# Minibinder variants against a gamma-glutamylcyclotransferase AIG2-like protein

The target was a gamma-glutamylcyclotransferase AIG2-like domain-containing protein from Micromonosporaceae.

Target sequence: MRYLTRSFVLGALGRRKEVEQFVGPITLAGVRGIRWVSVWPWQDGYNVSVHDVQDLNDEHYRDLSVFPPLDPEDEDDTGYGRVIGHVHDPAEALELAERDTGASPDRWVNHGVAGEDYADFVLARRAQHQP

Starting binder: SPAERILEYLERLRARLEGADRDELPMFAFKARGAIAQLSPSPTEYRRRWESLLEVAERELAAQ

Predicted structure:
């Protein structure tokens, strides 16, 4: 099972591990892309990053962290998406992400796993467009 | 191509790392480790660039 329970998400963050999720397709200023979201340990707390990135449209590319940003100016100085908040409490970081990014409470996964949902998305979309 | 777009992006990130403050280095190291762990069978050049980014970031962190 790919998706973490809330207890496991909080546990991972408490052990200073990142959690992430693939959110889905987005349109930014008329340009189509995909969004994934990460909550990751930084200094004395946690950052929430929104990653609005180019849709490479290839189920073999599953490392979302190497996908180029849809708008390079949207990526901030960290070079890891757009950081929308830095909070000390991991539960508050999850709530911020779930409130402000389109992230779902039920779809958090361990670091490096969100690309599996992206691959499923690409395959499903491709099946819809084939005769 | 996706590979060309990824390589161009990695070059931009490597350039930022060379100008990064010490406070920014752990994030670049974190991102590089994640990317390396997730690489599919891809061109050797693509993997090499990410490994180079990780090496630079970890060297700078160790110097602190």
């Amino acid at each position: 099972m790919r998706y973490l329970t809330r207890s496991f998400v909080l546990g991972a963050l408490g052990r200073r591990k990142e959690v992430e999720q693939f959110v889905g397709p987005i349109t930014l200023a008329g340009v189509r892309g995909i969004r994934w979201v990460s909550v990751w340990p930084w200094q004395d707390g946690y950052n929430v990053s929104v990653h609005d990135v180019q849709d490479l449209n290839d189920e073999h590319y599953r490392d979302l962290s190497v996908f180029p940003p849809l708008d390079p100016e949207d990526e901030d100085d960290t070079g890891y998406g757009r950081v929308i908040g830095h909070v000390h409490d991991p539960a508050e970081a999850l709530e911020l992400a779930e409130r402000d990014t389109g992230a779902s409470p039920d779809r958090w996964v361990n670091h490096g796993v969100a690309g599996e949902d992206y691959a499923d998305f690409v395959l499903a979309r491709r099946a819809q467009h084939q005769p | 191509s996706p590979a060309e777009r990824i390589l161009e992006y990695l070059e931009r990130l490597r350039a930022r790392l060379e100008g990064a403050d010490r406070d920014e280095l752990p994030m670049f190291a974190f991102k590089a480790r994640g990317a390396i762990a997730q690489l599919s069978p891809s061109p050797t050049e693509y993997r090499r660039r990410w490994e180079s980014l990780l090496e630079v970031a970890e060297r700078e962190l160790a110097a602190q």

All structures and effects on binding described here came from computation rather than experiment.

## I6L and R12N

The variant combining I6L and R12N, both in binder helix 1, was predicted to bind worse than its parent, the starting design. I6 had packed against target L56, Y61 and V66, while R12 had only grazed target P69 and P72. The variant could not be placed reliably on the target, so its contacts were unknown. Leucine may have fitted that hydrophobic patch less well, but the two effects could not be separated, and neither mutation was kept.

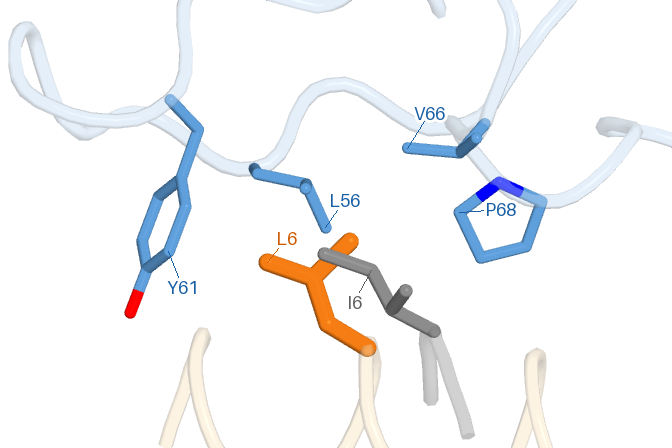
I6L beside target L56, Y61, V66 and P68, with the old side chain gray, the new one orange and target residues blue. Dashes in these pictures mark polar contacts in a single prediction; a bond that most other predictions lack is treated as absent in the text.

## Y9D

Y9D, in helix 1, came out far behind in the prediction and was dropped. The parent's tyrosine had lain against target V66, F67, P68 and P69, and no dependable binding pose emerged with aspartate. A short, charged side chain was probably a poor substitute for an aromatic ring on this nonpolar stretch.

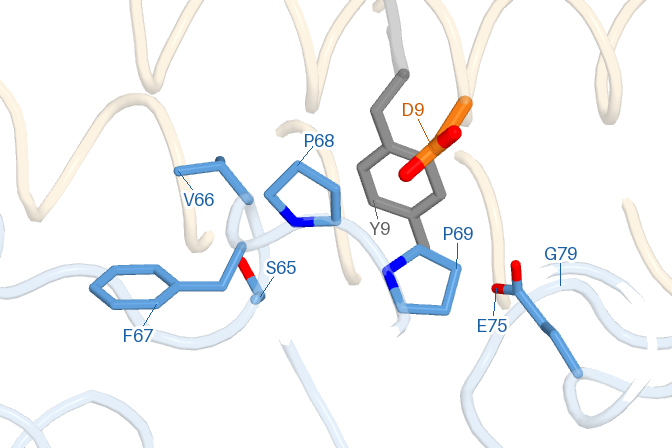
Y9D, with the variant laid onto the parent's pose, near target V66, F67, P68 and P69.

## F28S

F28S, in helix 2, made a poorer predicted binder, and the parent stayed. F28 had made only light contact with target T78, and the placement of the serine variant was uncertain. So small a contact hardly explained the result, although losing a large hydrophobic side chain may also have affected the binder's own packing.

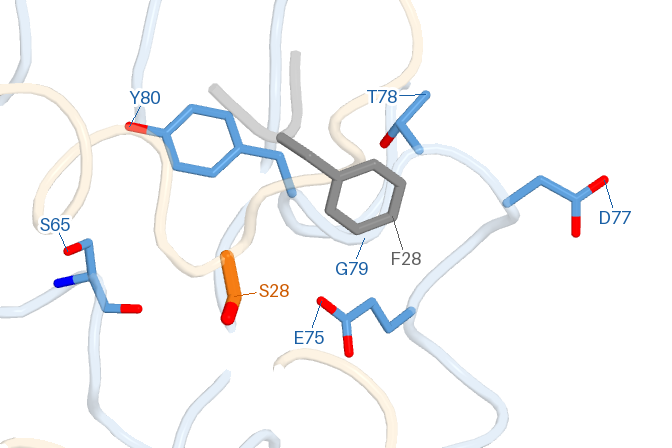
F28S, with the variant laid onto the parent's pose, near target D77, T78, G79 and Y80.

## I6L and M27R

Pairing I6L in helix 1 with M27R in helix 2 was predicted to be deleterious, and the pair was discarded. In the parent, I6 sat against target L56, Y61 and V66, and M27 against target W40, W42, G79 and Y80. The variant gave no trustworthy pose. Burying a charge in place of methionine could have been costly, but I6L was never tested alone and may have contributed.

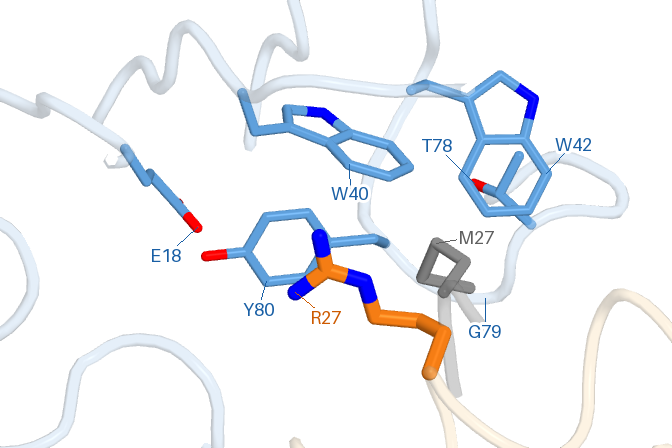
M27R among target E18, W40, W42, G79 and Y80.

## E24Y

With E24Y in helix 2, the variant was predicted to bind better and became the parent. E24 had brushed target D77, whereas Y24 lightly touched target Y80. The binder also shifted: R12 and R16 formed salt bridges with target E73 and D77, respectively, and L13 met target T78, while Y9 left target V66 and F67. Removing a negative charge beside this acidic target loop may have allowed the binder's arginines to engage it.

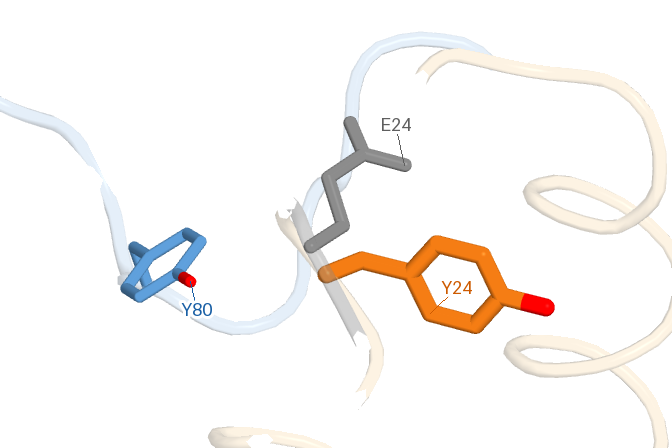
E24Y beside target Y80, with the old binder laid onto the new pose.

## P26E

P26E, in helix 2, came out far ahead in the prediction and was carried forward. The proline had made no consistent target contact, while the glutamate rested against target W42. The pose moved again, returning Y9 from target D77 to V66 and F67, and switching the R12 salt bridge from target E73 to D77. Proline lacks a backbone amide hydrogen and constrains helix geometry, so its removal may have mattered more than the new contact.

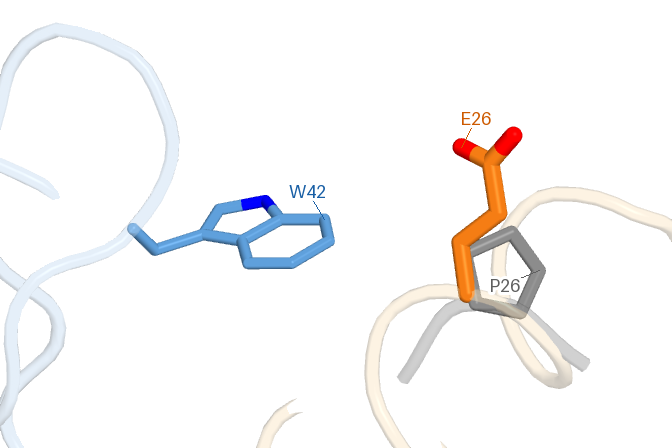
P26E beside target W42, with the old binder laid onto the new pose.

## P2L

P2L, at the start of helix 1, was predicted to bind far more weakly and was not retained. Leucine kept proline's contacts with target L56 and Y61 and also reached target P68. Elsewhere M27 gained target T78, but R12 lost its salt bridge to target D77, and L13 and R16 lost their packing against target T78 and D74. The larger residue may have nudged helix 1 away from the acidic loop.

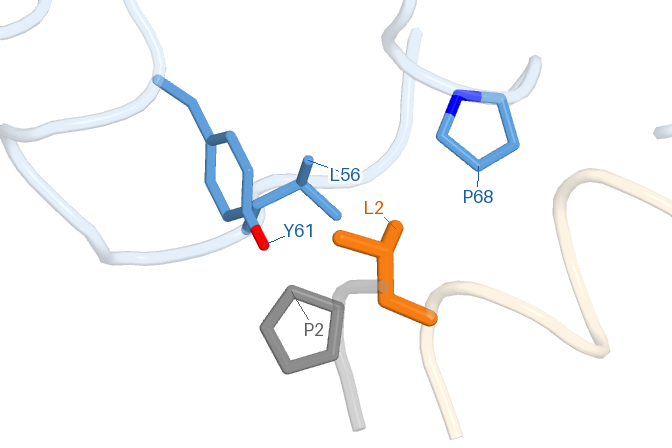
P2L beside target L56, Y61 and P68.

## R49N

R49N, in helix 3, gave a better predicted binder, which became the parent. R49 had no lasting contact with the target, whereas N49 packed against target V66. Binder Q38 gained contacts with target K17 and E18, including a hydrogen bond to the E18 backbone, while L13 lost target T78 and F30 lost target W40. The shorter, neutral side chain may have let this side of the binder settle closer.

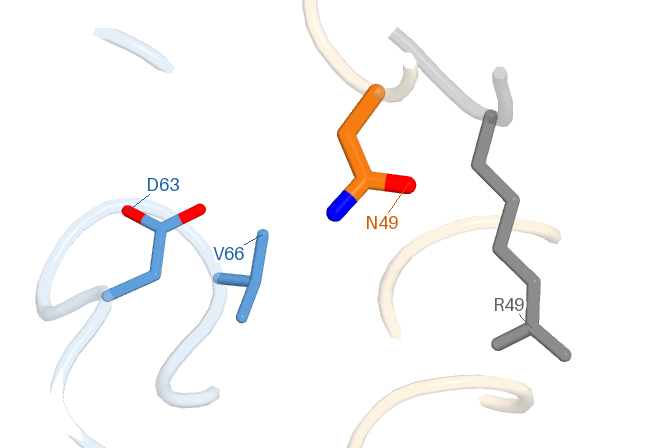
R49N near target D63 and V66.

## Y9V and F30V

Together, Y9V in helix 1 and F30V in helix 2 were predicted to be strongly deleterious, so the parent stood. Valine at position 9 still reached target V66 and P68, but no longer F67 or P69. Valine at position 30 kept target W42 and lost P41. The R12 salt bridge to target D77 and the F28 contact with target G79 also disappeared. Both valines covered less surface than the rings they replaced, though their shares of the loss were unresolved.

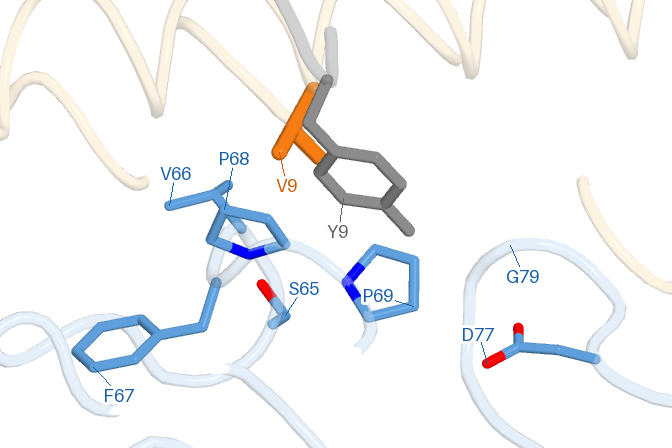
Y9V beside target V66, F67, P68 and P69.

## E26L

E26L, in helix 2, was predicted to be neutral, and E26 was retained. In this parent the glutamate only skimmed target W42, and leucine did the same. That two such different helix-friendly residues fared alike supported the idea that the earlier gain came from removing proline.

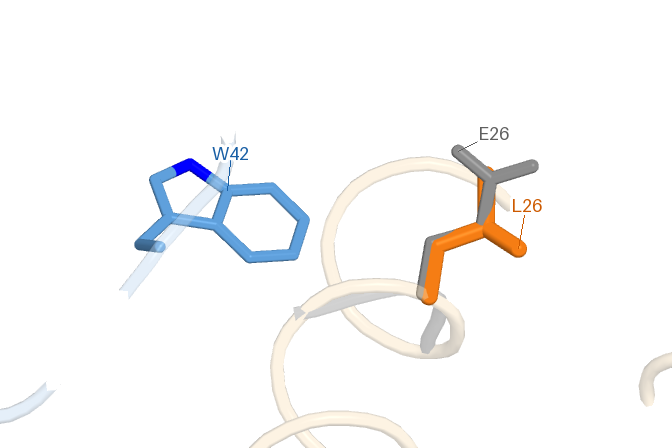
E26L next to target W42.

## K31R

The K31R variant, altered in helix 2, came out behind in the prediction and was set aside. Like lysine, arginine formed a salt bridge with target E18 and lay against target W40 and Y80. Binder Q38 lost its packing against target E18, but the contacts otherwise offered little explanation. The broader guanidinium group may have fitted the site less well.

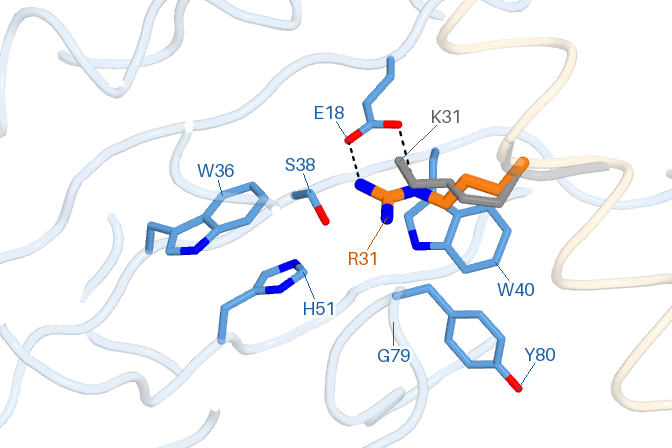
K31R among target E18, W36, W40, H51 and Y80.

## K31I

K31I was predicted to bind more weakly than the parent, so lysine stayed. Isoleucine preserved the packing against target W40 and Y80 but could not pair with target E18. The R12 salt bridge to target D77 was lost too, along with L13 and Y24 contacts, although R16, F30 and W50 gained others. Taken with K31R, this suggested that the site favored both a positive charge and lysine's slender shape.

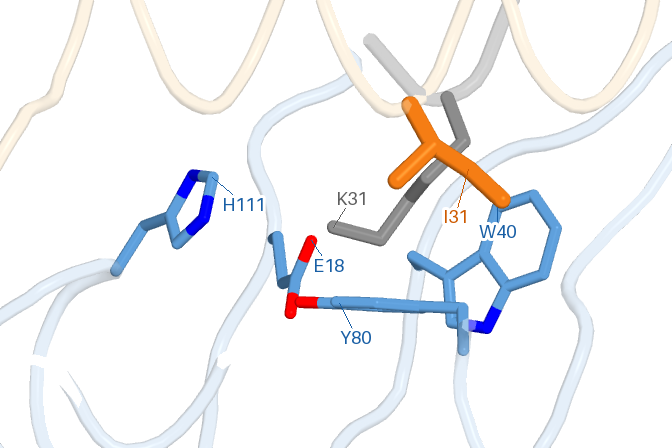
K31I among target E18, W40, Y80 and H111.

## P2W and F30S

Combining P2W in helix 1 with F30S in helix 2 produced a far poorer predicted binder, which was dropped. Tryptophan contacted target L56 and Y61, as proline had, while serine kept target W42 but lost P41. R12 traded its salt bridge with target D77 for contacts with P72, and both Y24 and M27 came off target Y80. Extra bulk at position 2, the missing ring at position 30, or both could have been responsible.

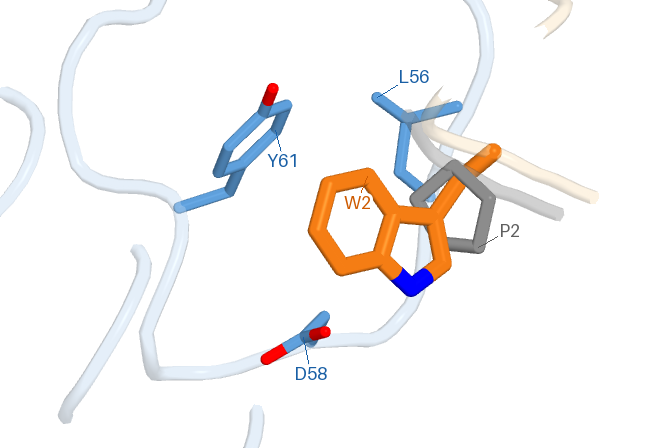
P2W beside target L56, D58 and Y61.

## P43E and Y46S

The variant with P43E, in the loop before helix 3, and Y46S, within that helix, was predicted to bind more tightly and became the parent. Y46 had packed against target R62 and D63, whereas S46 made a hydrogen bond to D63. E43 just reached target G112, where proline had made no steady contact. R16 gained target T78, and L39 lost target H111. A small hydroxyl plausibly suited the target aspartate, but the loop mutation could also have supplied the benefit.

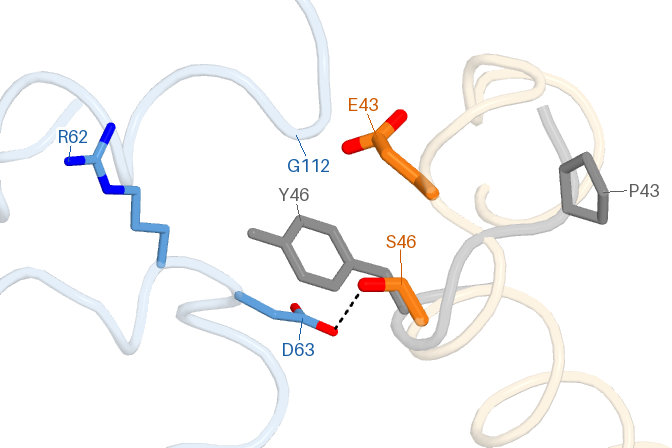
Y46S and P43E near target R62, D63 and G112.

## F28L

F28L, in helix 2, was predicted to bind worse and was not kept. In this parent F28 lay against target G79 and Y80, while leucine only grazed T78 and G79. Binder L10 gained target V66, but R16 lost target T78 and W50 lost target S65. Since serine had also fallen behind here, the position seemed to favor a broad, flat ring over a smaller side chain.

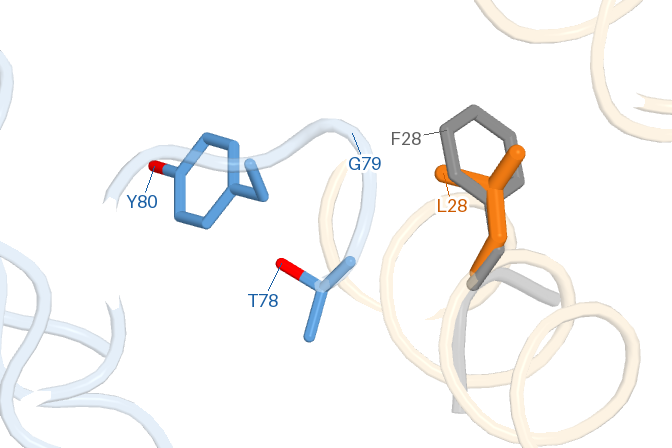
F28L beside target T78, G79 and Y80.

## R5Q

R5Q, in helix 1, came out about level with the parent in the prediction, and R5 remained. Glutamine preserved the hydrogen bond to target Q54 and added packing against target L56. The positive charge therefore appeared dispensable when another polar side chain could make the bond.

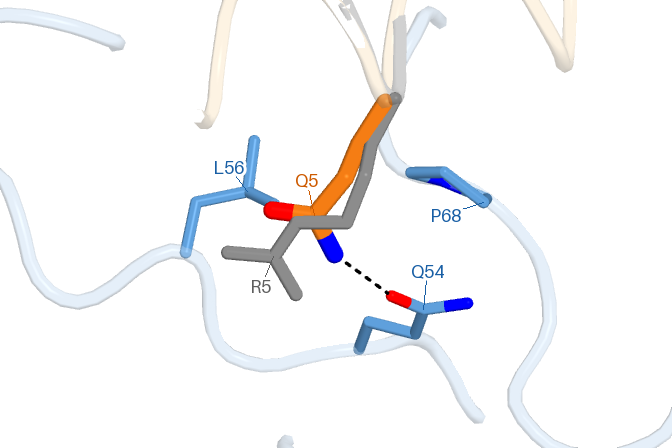
R5Q near target Q54, L56 and P68.

## Q38M

Q38M, in helix 2, was predicted to be deleterious, leaving the parent unchanged. Glutamine had contacted target K17, E18 and H111 and hydrogen-bonded to the E18 backbone. Methionine retained only H111. Y9, L13 and F30 gained contacts elsewhere, while F28 lost target Y80. The missing amide was a likely cause, since methionine cannot donate a side-chain hydrogen bond.

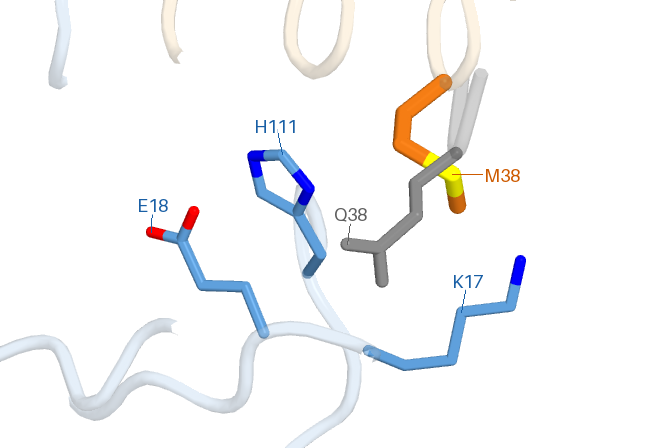
Q38M beside target K17, E18 and H111.

## The resulting design

The best design carried E24Y, P26E, P43E, Y46S and R49N, and was predicted to bind far better than the start, with a confidently modelled interface.

Final binder: SPAERILEYLERLRARLEGADRDYLEMFAFKARGAIAQLSPSETESRRNWESLLEVAERELAAQ

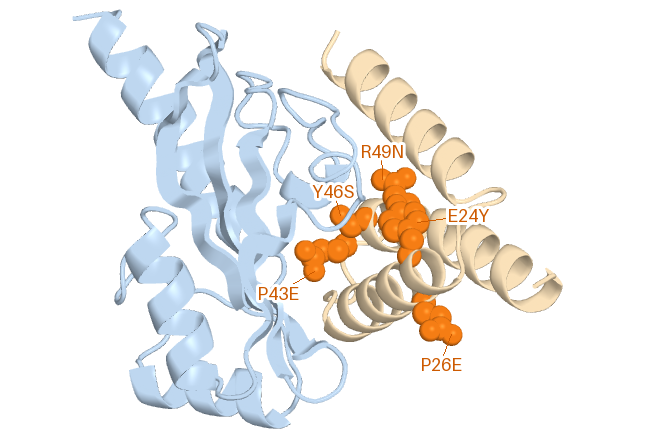
The whole final complex, with the target pale blue, the binder pale orange and side chains that differ from the start as orange spheres.

## What the predictions favored

On helix 1, the predictions favored compact P2, branched I6 and aromatic Y9 over the nonpolar surface formed by target L56, Y61 and V66 through P69. Every variant that enlarged position 2 or shrank position 9 fell far behind. Further along, R12 and R16 engaged the acidic target loop around D74 and D77, and the R12 salt bridge was missing from several poorer predicted binders.

On helix 2, the favored residues were Y24, M27, F28 and F30, large and mostly nonpolar side chains against target W40 through W42 and T78 through Y80. Lysine suited position 31, where it paired with target E18, and glutamine suited position 38, where it bonded to that residue's backbone. On helix 3, small polar residues were favored at position 49 and, in combination with E43, at position 46. Positions 5 and 26 were more tolerant, accepting glutamine and leucine respectively.

The predictions argued against proline at position 26, acidic residues at positions 9 and 24, and trimming the aromatic rings at positions 9, 28 and probably 30. Even conservative mutations such as K31R and F28L were predicted to weaken binding.